Changing a nanobody against the amidohydrolase PncC

The target was nicotinamide-nucleotide amidohydrolase PncC from Alphaproteobacteria, possibly a single domain of it, and the binder was a 114-residue nanobody. Every structure here was modeled rather than measured, so each effect on binding should be read as a prediction.

Target sequence: MFPNKIKNKAKIVFKLCLKKKIKLAFAESCTGGLLSSLITSFPNSSKIFTCGYVTYSNLSKEKMLGISKKKLKKYGAVSEEIAKLMAYSAAIKGNANIGVGITGIAGPGGATKTKKVGEVYIALSVFKNKKFIQNYLSNLPPNKGTREGIRLSSVDCALDCLLNICKSKVI

Starting nanobody: QVQLQESGGGLVQAGGSLRLSCAASGSIDTDSTMGWYRQAPGKQREFVAISGNKNNLRAGSVKGRFTISRDNAKNTVYLQMNSLEPEDTAVYYCNVGDDDDTYWGQGTQVTVSA

The predicted pose of the binder on its target:
């Protein structure tokens, strides 16, 4: 299950989104739906959460999120570019104010020549009045933790990003 | 009340670097965001970067060229700007935000000549 620290952070995100009438949509790869599961654990979560996509394969990113095979080949699935496209597509398809895209390597395998275990990219696409405003980018700090640790740290980082956006005037 | 003092602006040639600093006086919550916005002549103020307690966010438009950092002991946020282009010319504003309140500095001018 989730550590209390992460649950409490998610509750704050939930309350802020409810207060500000912000709707969320997620596209998750390495986190496997953990962020969606956490946000939906609160009663009335349907008021602030529209959908979650678990796009664990390149084919699913293409079919479900419309991310072209050419871009997946060019940037690799674990990249800022693909995280941005995941976030954008989740928000559009989910009709949300904020889309979150998470892609990375939770391990213990999956590293490549250029991408290491623990490398996770997080993007947020923000919409206001149904118009795209901007992408926001973050990444998981370097981490040699376990698979579970990297997945939980990715959820924690995404929550911090949401808090930063919700606490600021950008939305 | 929180008062913000920006510094580090100036004139620089394209390709150059600048480091902006913003020191906050007064009490700020450890969970407050500190960040940077900019406003070019004739344009709306736009987001550049925010540093939260544990994580940073940056605008996609400044990808890789700008790095935000924060020194909580000094209540100071920094913006390292590299590979500057004339399009980066703007007044850069420091911002501290919480749930309902936002504090702005007076701004520091950054001018990037061709």

Residues are numbered sequentially along each chain, not by an antibody scheme.

The starting design lay across a target strand and a neighboring helix. Along the strand, the nanobody's Asn56, Arg58 and Gly60 hydrogen-bonded to target Ser138, Leu137 and Asn135, respectively, and Arg58 also formed a salt bridge with target Glu80. Nanobody Leu57 rested between target Tyr136 and Cys161. On the helix, nanobody Thr33 and Ile50 met target Asn164, while Asn55 hydrogen-bonded to target Asp160. Framework residues Tyr37 and Phe47 covered target Val170, and Asp100 in CDR3 paired with target Lys19. Each mutant was compared with the working design, meaning the best one up to that point.

1. D98Y, in CDR3, was predicted to be harmless but no improvement. Asp98 had only grazed target Lys167, and the tyrosine found no lasting partner. An aromatic ring needs a surface to lie against, and this one apparently had none. The starting design was kept.

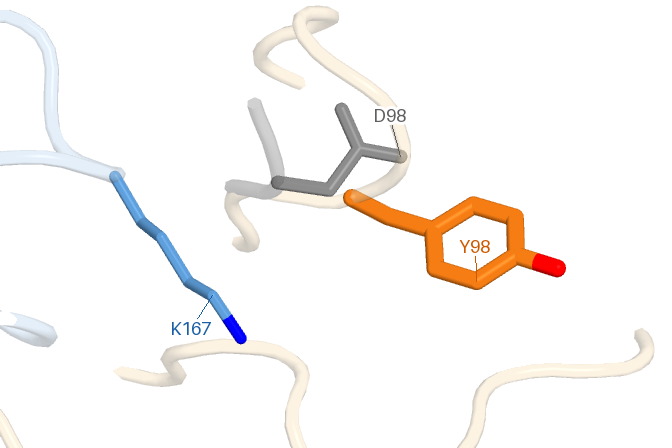
D98Y near target Lys167, with the old side chain in gray, the new one in orange and target residues in blue. The close-ups each come from a single predicted structure, whose polar contacts are dashed; the text counts only contacts that most of the models share.

2. K54E, in CDR2, was computed to be unfavorable and was dropped. Lys54 had sat near the positive target residues Lys5 and Lys9, so reversing its charge might have seemed attractive, yet the mutant could not be placed reliably on the target. Target Asp156 and Asp160 also lay nearby, and the glutamate may have traded one repulsion for another.

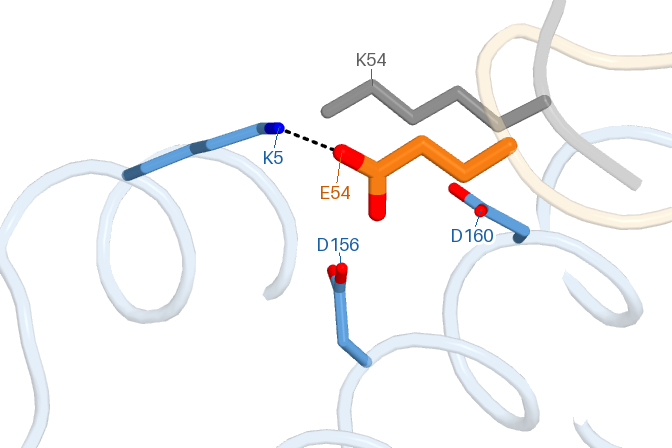
K54E with target Lys5, Asp156 and Asp160.

3. Together, the CDR2 changes G52L, N55R and A59Y were predicted to be very harmful. Asn55 had lain against target Cys157 and hydrogen-bonded to target Asp160, while Gly52 and Ala59 had made only glancing contact. No dependable binding arrangement emerged. Three larger side chains may have crowded the interface, but none could be blamed individually, and none was kept.

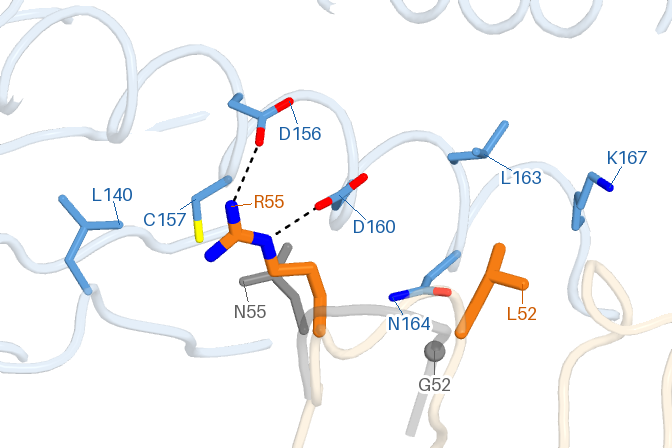
N55R and G52L among target residues including Cys157, Asp160 and Asn164.

4. R58Y, in CDR2, was computed to be roughly neutral. Tyrosine preserved the main-chain hydrogen bond with target Leu137 but gave up arginine's packing against that residue and its salt bridge with target Glu80. Nanobody Lys63 came to rest on the same leucine, perhaps offsetting the loss. Arg58 stayed.

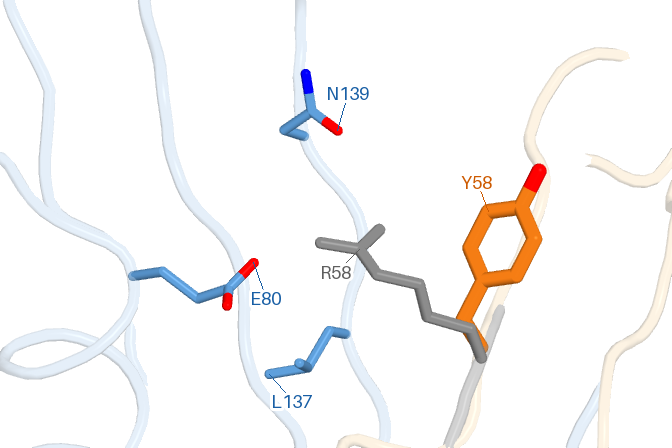
R58Y with target Glu80, Leu137 and Asn139.

5. The combination K54Y, N55A and R58Y was also predicted to be harmless, with no clear gain. Tyr54 exchanged lysine's proximity to positive charges for contact with target Asp156, Cys157 and Asp160. Ala55 lost touch with that cysteine but bonded to the aspartate through its backbone, and Tyr58 again lacked the salt bridge. Gains and losses may have canceled, and the starting design remained in place.

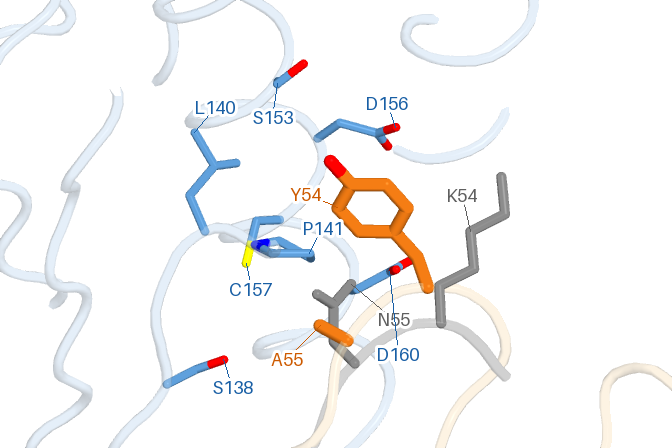
K54Y and N55A among target residues including Asp156, Cys157 and Asp160.

6. D99L, in CDR3, was computed to be strongly favorable. Where Asp99 had merely brushed target Lys167, leucine settled against both that residue and target Leu16. Lysine has a long hydrocarbon stem beneath its charged tip, so this patch plausibly suited a nonpolar side chain better than a carboxylate that needs water or a polar partner. Nanobody Thr33 also reached target Lys167, and Phe47 gained contact with target Gln134, although Gly60 lost its strand hydrogen bond. This mutant became the working design.

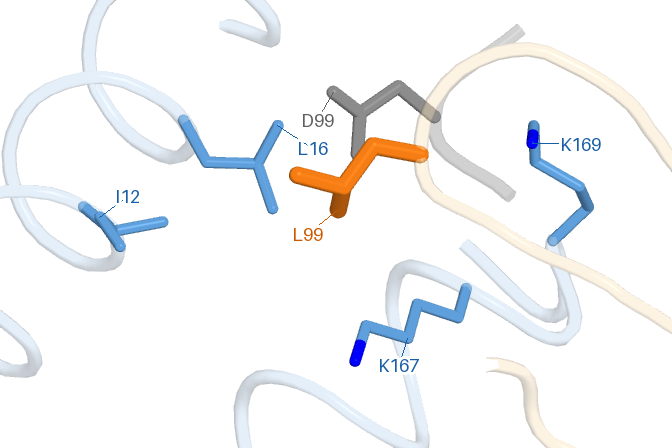
D99L with target Ile12, Leu16, Lys167 and Lys169.

7. R58Y, now made alongside Leu99, was predicted to be very harmful and was discarded. As before, the backbone bond to target Leu137 survived, while the side-chain packing and the salt bridge to target Glu80 disappeared. Nanobody Leu57 and Lys63 picked up contact with that target leucine, evidently without compensating. The contacts did not explain why the same change had been tolerated earlier.

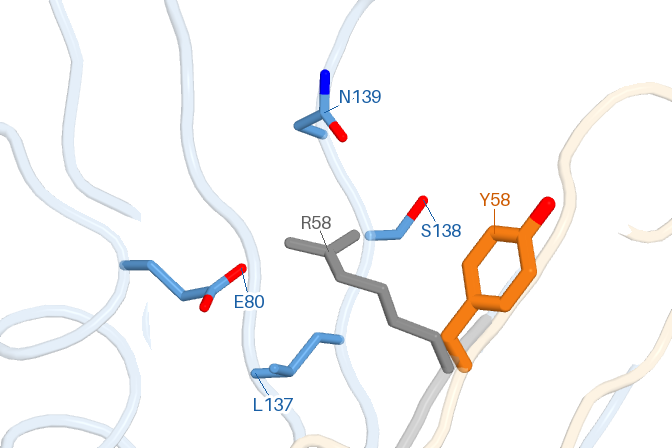
R58Y beside target Glu80, Leu137, Ser138 and Asn139.

8. For N56H, in CDR2, the computed effect was about neutral. Asparagine and histidine both hydrogen-bonded to target Ser138 through the backbone, which probably made the identity of the side chain unimportant in this swap. The working design kept Asn56.

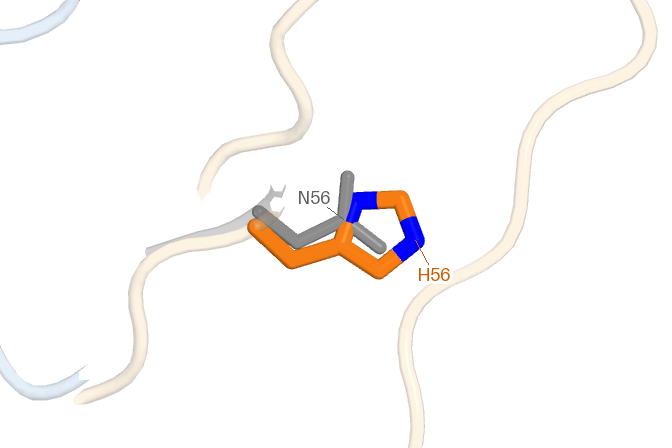
N56H, with no target residue close enough to be drawn.

9. K54R was computed to be unfavorable and was not carried forward. Arginine gained a salt bridge with target Asp156 but, like lysine, stayed near target Lys5. Elsewhere, nanobody Phe47 lost target Gln134 and Ile50 lost target Ser168, while Gly60 regained its strand bond. Since glutamate had also fared poorly here, charge alone did not seem to explain this position.

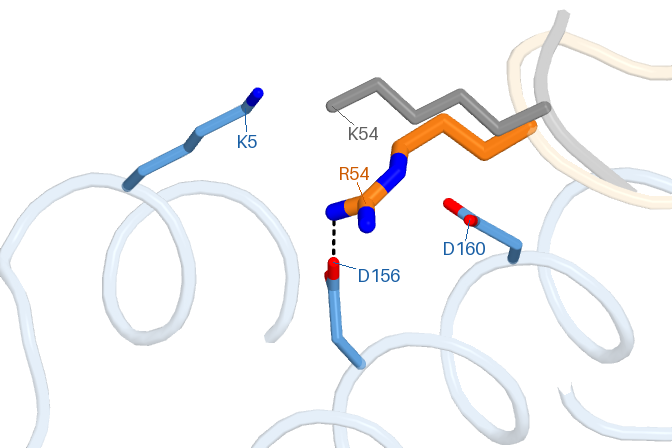
K54R with target Lys5, Asp156 and Asp160.

10. T33H, G52M and D100Y, one in each CDR, were jointly predicted to be helpful, and the nanobody shifted on the target. Thr33 had touched target Asn164 and Lys167; histidine instead hydrogen-bonded to that asparagine and leaned on target Asp160. Met52 reached target Asp160 and Cys161, which glycine had not. Asp100, by then scarcely touching target Lys169, gave way to a tyrosine that hydrogen-bonded to target Asn8 and lay against target Ile12. Fuller coverage of the helical surface was a likely reason, though no single change could take the credit. All three entered the working design.

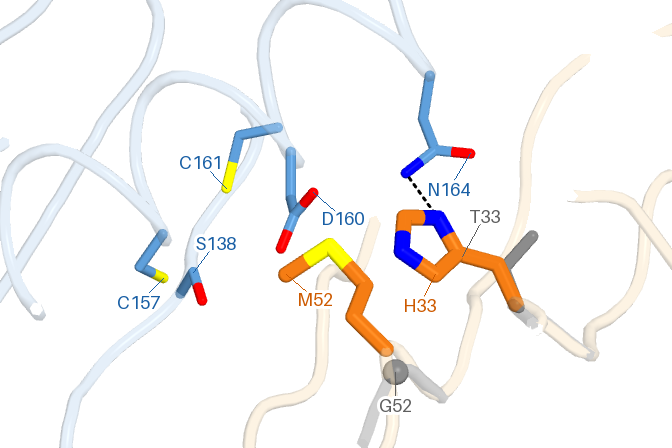
T33H and G52M near target Asp160, Cys161 and Asn164, with the old binder laid onto the new pose.

11. G97V, in CDR3, was computed to be favorable and joined the working design. Glycine had made no consistent contact, whereas valine fitted against target Leu163 and Lys167. Its compact, nonpolar side chain probably filled unused space and may also have stiffened the loop. In the framework, nanobody Tyr37 gained contact with target Val170 and Phe47 recovered a backbone bond to target Gln134, while a few CDR2 contacts lapsed.

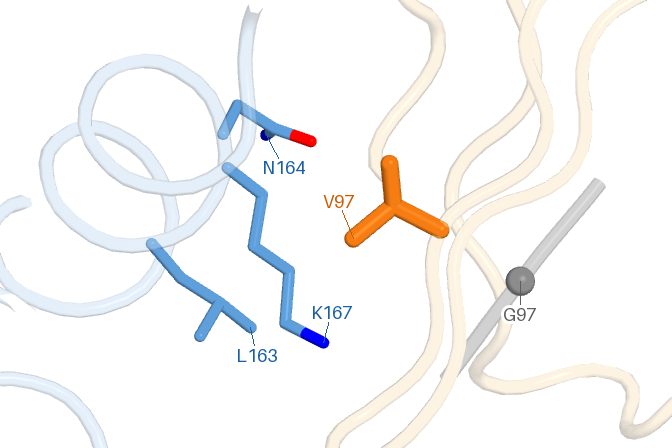
G97V with target Leu163, Asn164 and Lys167.

12. S32A, K54R and R58Y were predicted to be harmful as a set, and were rejected. Position 32 in CDR1 stayed clear of the target with either side chain. Lys54 no longer had a regular partner, and arginine only skimmed target Pro141 and Ser153. Tyr58 forfeited the salt bridge with target Glu80. That loss was a plausible cause, but K54R had also been unfavorable on its own.

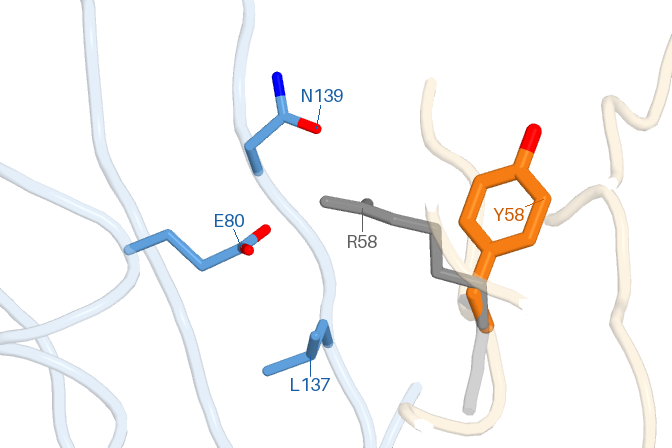
R58Y near target Glu80, Leu137 and Asn139.

13. Combining A59Y in CDR2 with V97L and T102D in CDR3 was computed to be strongly unfavorable, so the working design stood. Val97 had nestled against target Leu163 and Lys167, while Ala59 had lightly touched the target strand and Thr102 had grazed target Lys167. The mutant had no trustworthy placement, so its contacts could not identify a cause. Added bulk at 59 or 97 was one possibility.

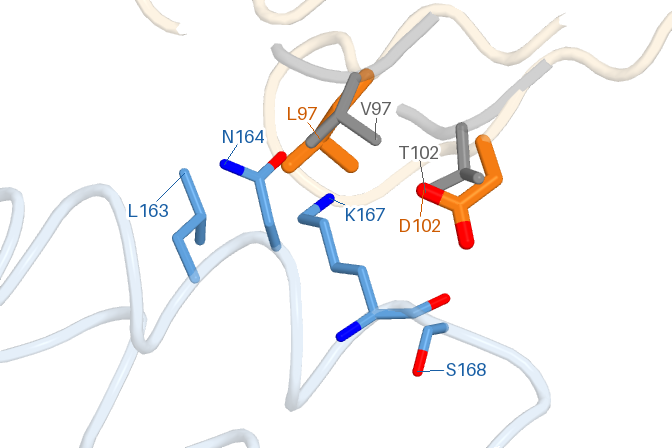
V97L and T102D near target Leu163, Asn164, Lys167 and Ser168, with the mutant laid onto the earlier design's pose.

14. R58Y alone, on the design carrying Val97, was predicted to be harmful. The backbone bond to target Leu137 again persisted without the salt bridge to target Glu80. Nanobody Tyr37 and Phe47 also lost their contacts with target Val170 and Gln134, suggesting that the arginine helped to seat the framework as well. Arg58 was retained.

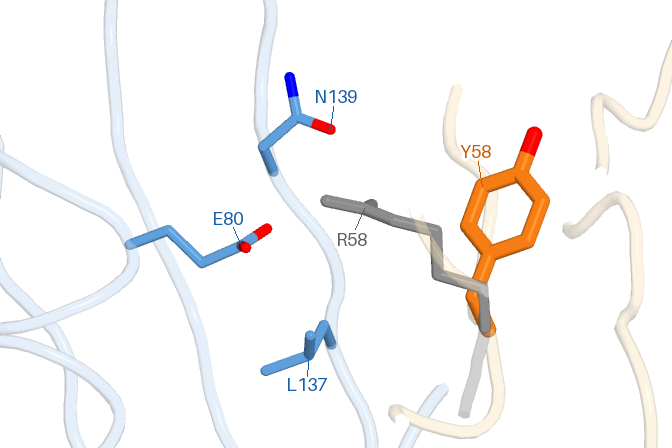
R58Y shown against target Glu80, Leu137 and Asn139.

15. R58L, V97L and L99F together were computed to be strongly unfavorable and were set aside. Leu58 kept only the backbone bond to target Leu137. Leu97 still touched target Lys167 but lost valine's contact with target Leu163. Leu99 had by now been lying against target Lys9 and Ile12, with a backbone bond to target Lys167, and phenylalanine held none of these. The blame could not be divided, but the CDR3 contacts suggested that shape mattered as well as hydrophobicity.

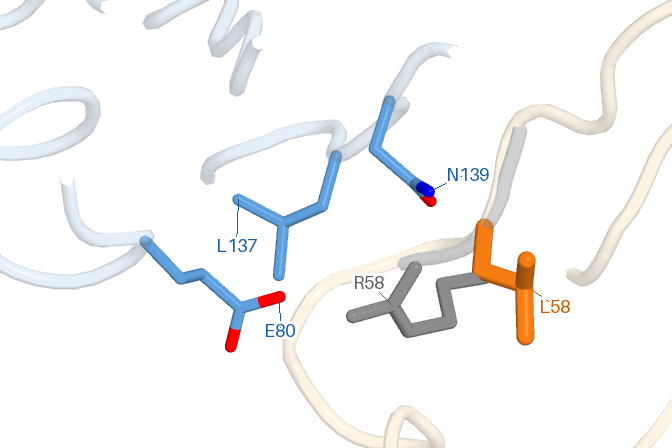
R58L with target Glu80, Leu137 and Asn139.

16. R58T, with D101P and T102I in CDR3, was predicted to be very harmful, and the working design was unchanged. Asp101 and Thr102 had been marginal neighbors of target Lys167, and the mutant's position on the target was too uncertain to read. Threonine could not replace arginine's charge opposite target Glu80, and proline may have distorted the loop, but neither effect was isolated.

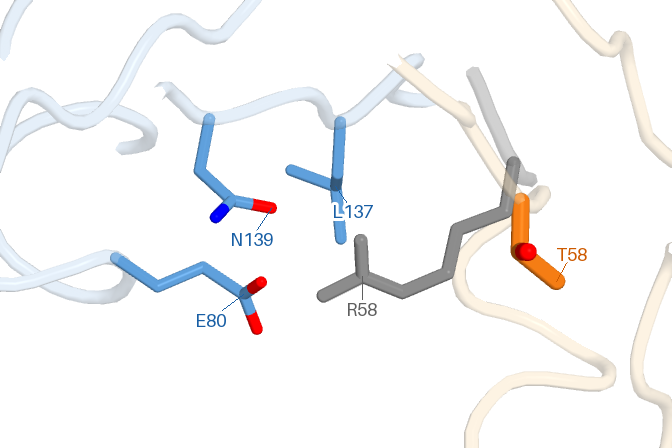
R58T near target Glu80, Leu137 and Asn139, with the mutant laid onto the earlier design's pose.

17. R58G was computed to be strongly unfavorable and was not adopted. Glycine maintained the backbone bond with target Leu137 but had no side chain to cover it or to reach target Glu80. The nanobody shifted, and its Tyr37 and Phe47 lost contact with target Val170 and Gln134. Backbone pairing alone was apparently not enough to hold this design in place.

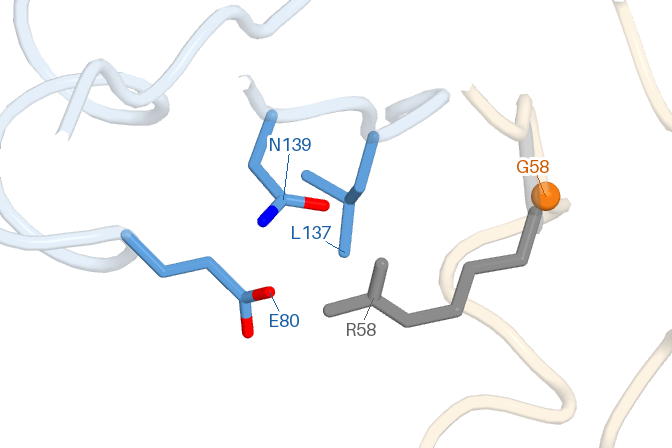
R58G with target Glu80, Leu137 and Asn139.

The best design overall was mutant 11, carrying T33H, G52M, G97V, D99L and D100Y. It was predicted to bind far better than the start, and its interface was modeled with confidence.

Final nanobody: QVQLQESGGGLVQAGGSLRLSCAASGSIDTDSHMGWYRQAPGKQREFVAISMNKNNLRAGSVKGRFTISRDNAKNTVYLQMNSLEPEDTAVYYCNVVDLYDTYWGQGTQVTVSA

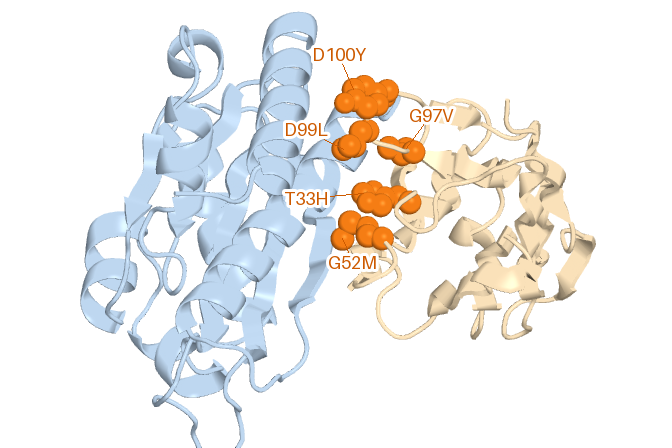
The whole final complex, with the target in pale blue, the binder in pale orange and side chains that differ from the start as orange spheres.

The predictions favored a binder that held both the target's strand and its helices. At the strand, they favored backbone bonds from nanobody positions 56, 58 and 60, with Leu57 against target Tyr136 and Cys161. Position 58 called for arginine, long and positive enough to cover target Leu137 and pair with target Glu80; tyrosine was tolerated only in the starting background.

At the helices, the best-supported preferences were nonpolar side chains of moderate size in CDR3: leucine at 99, near target Lys9, Ile12 and Lys167, and valine at 97, against target Leu163 and Lys167. His33, Met52 and Tyr100 were favored as a group, adding packing and hydrogen bonds around target Asp160, Cys161, Asn164, Asn8 and Ile12.

The predictions argued against replacing Arg58 once CDR3 carried Leu99, and against glutamate or arginine at 54. Larger residues at 59 and 97, and phenylalanine at 99, appeared only in unfavorable combinations and so deserved caution. Tyrosine at 98 and histidine at 56 brought no predicted gain, so added bulk seemed worthwhile only where it met the target and fitted its shape.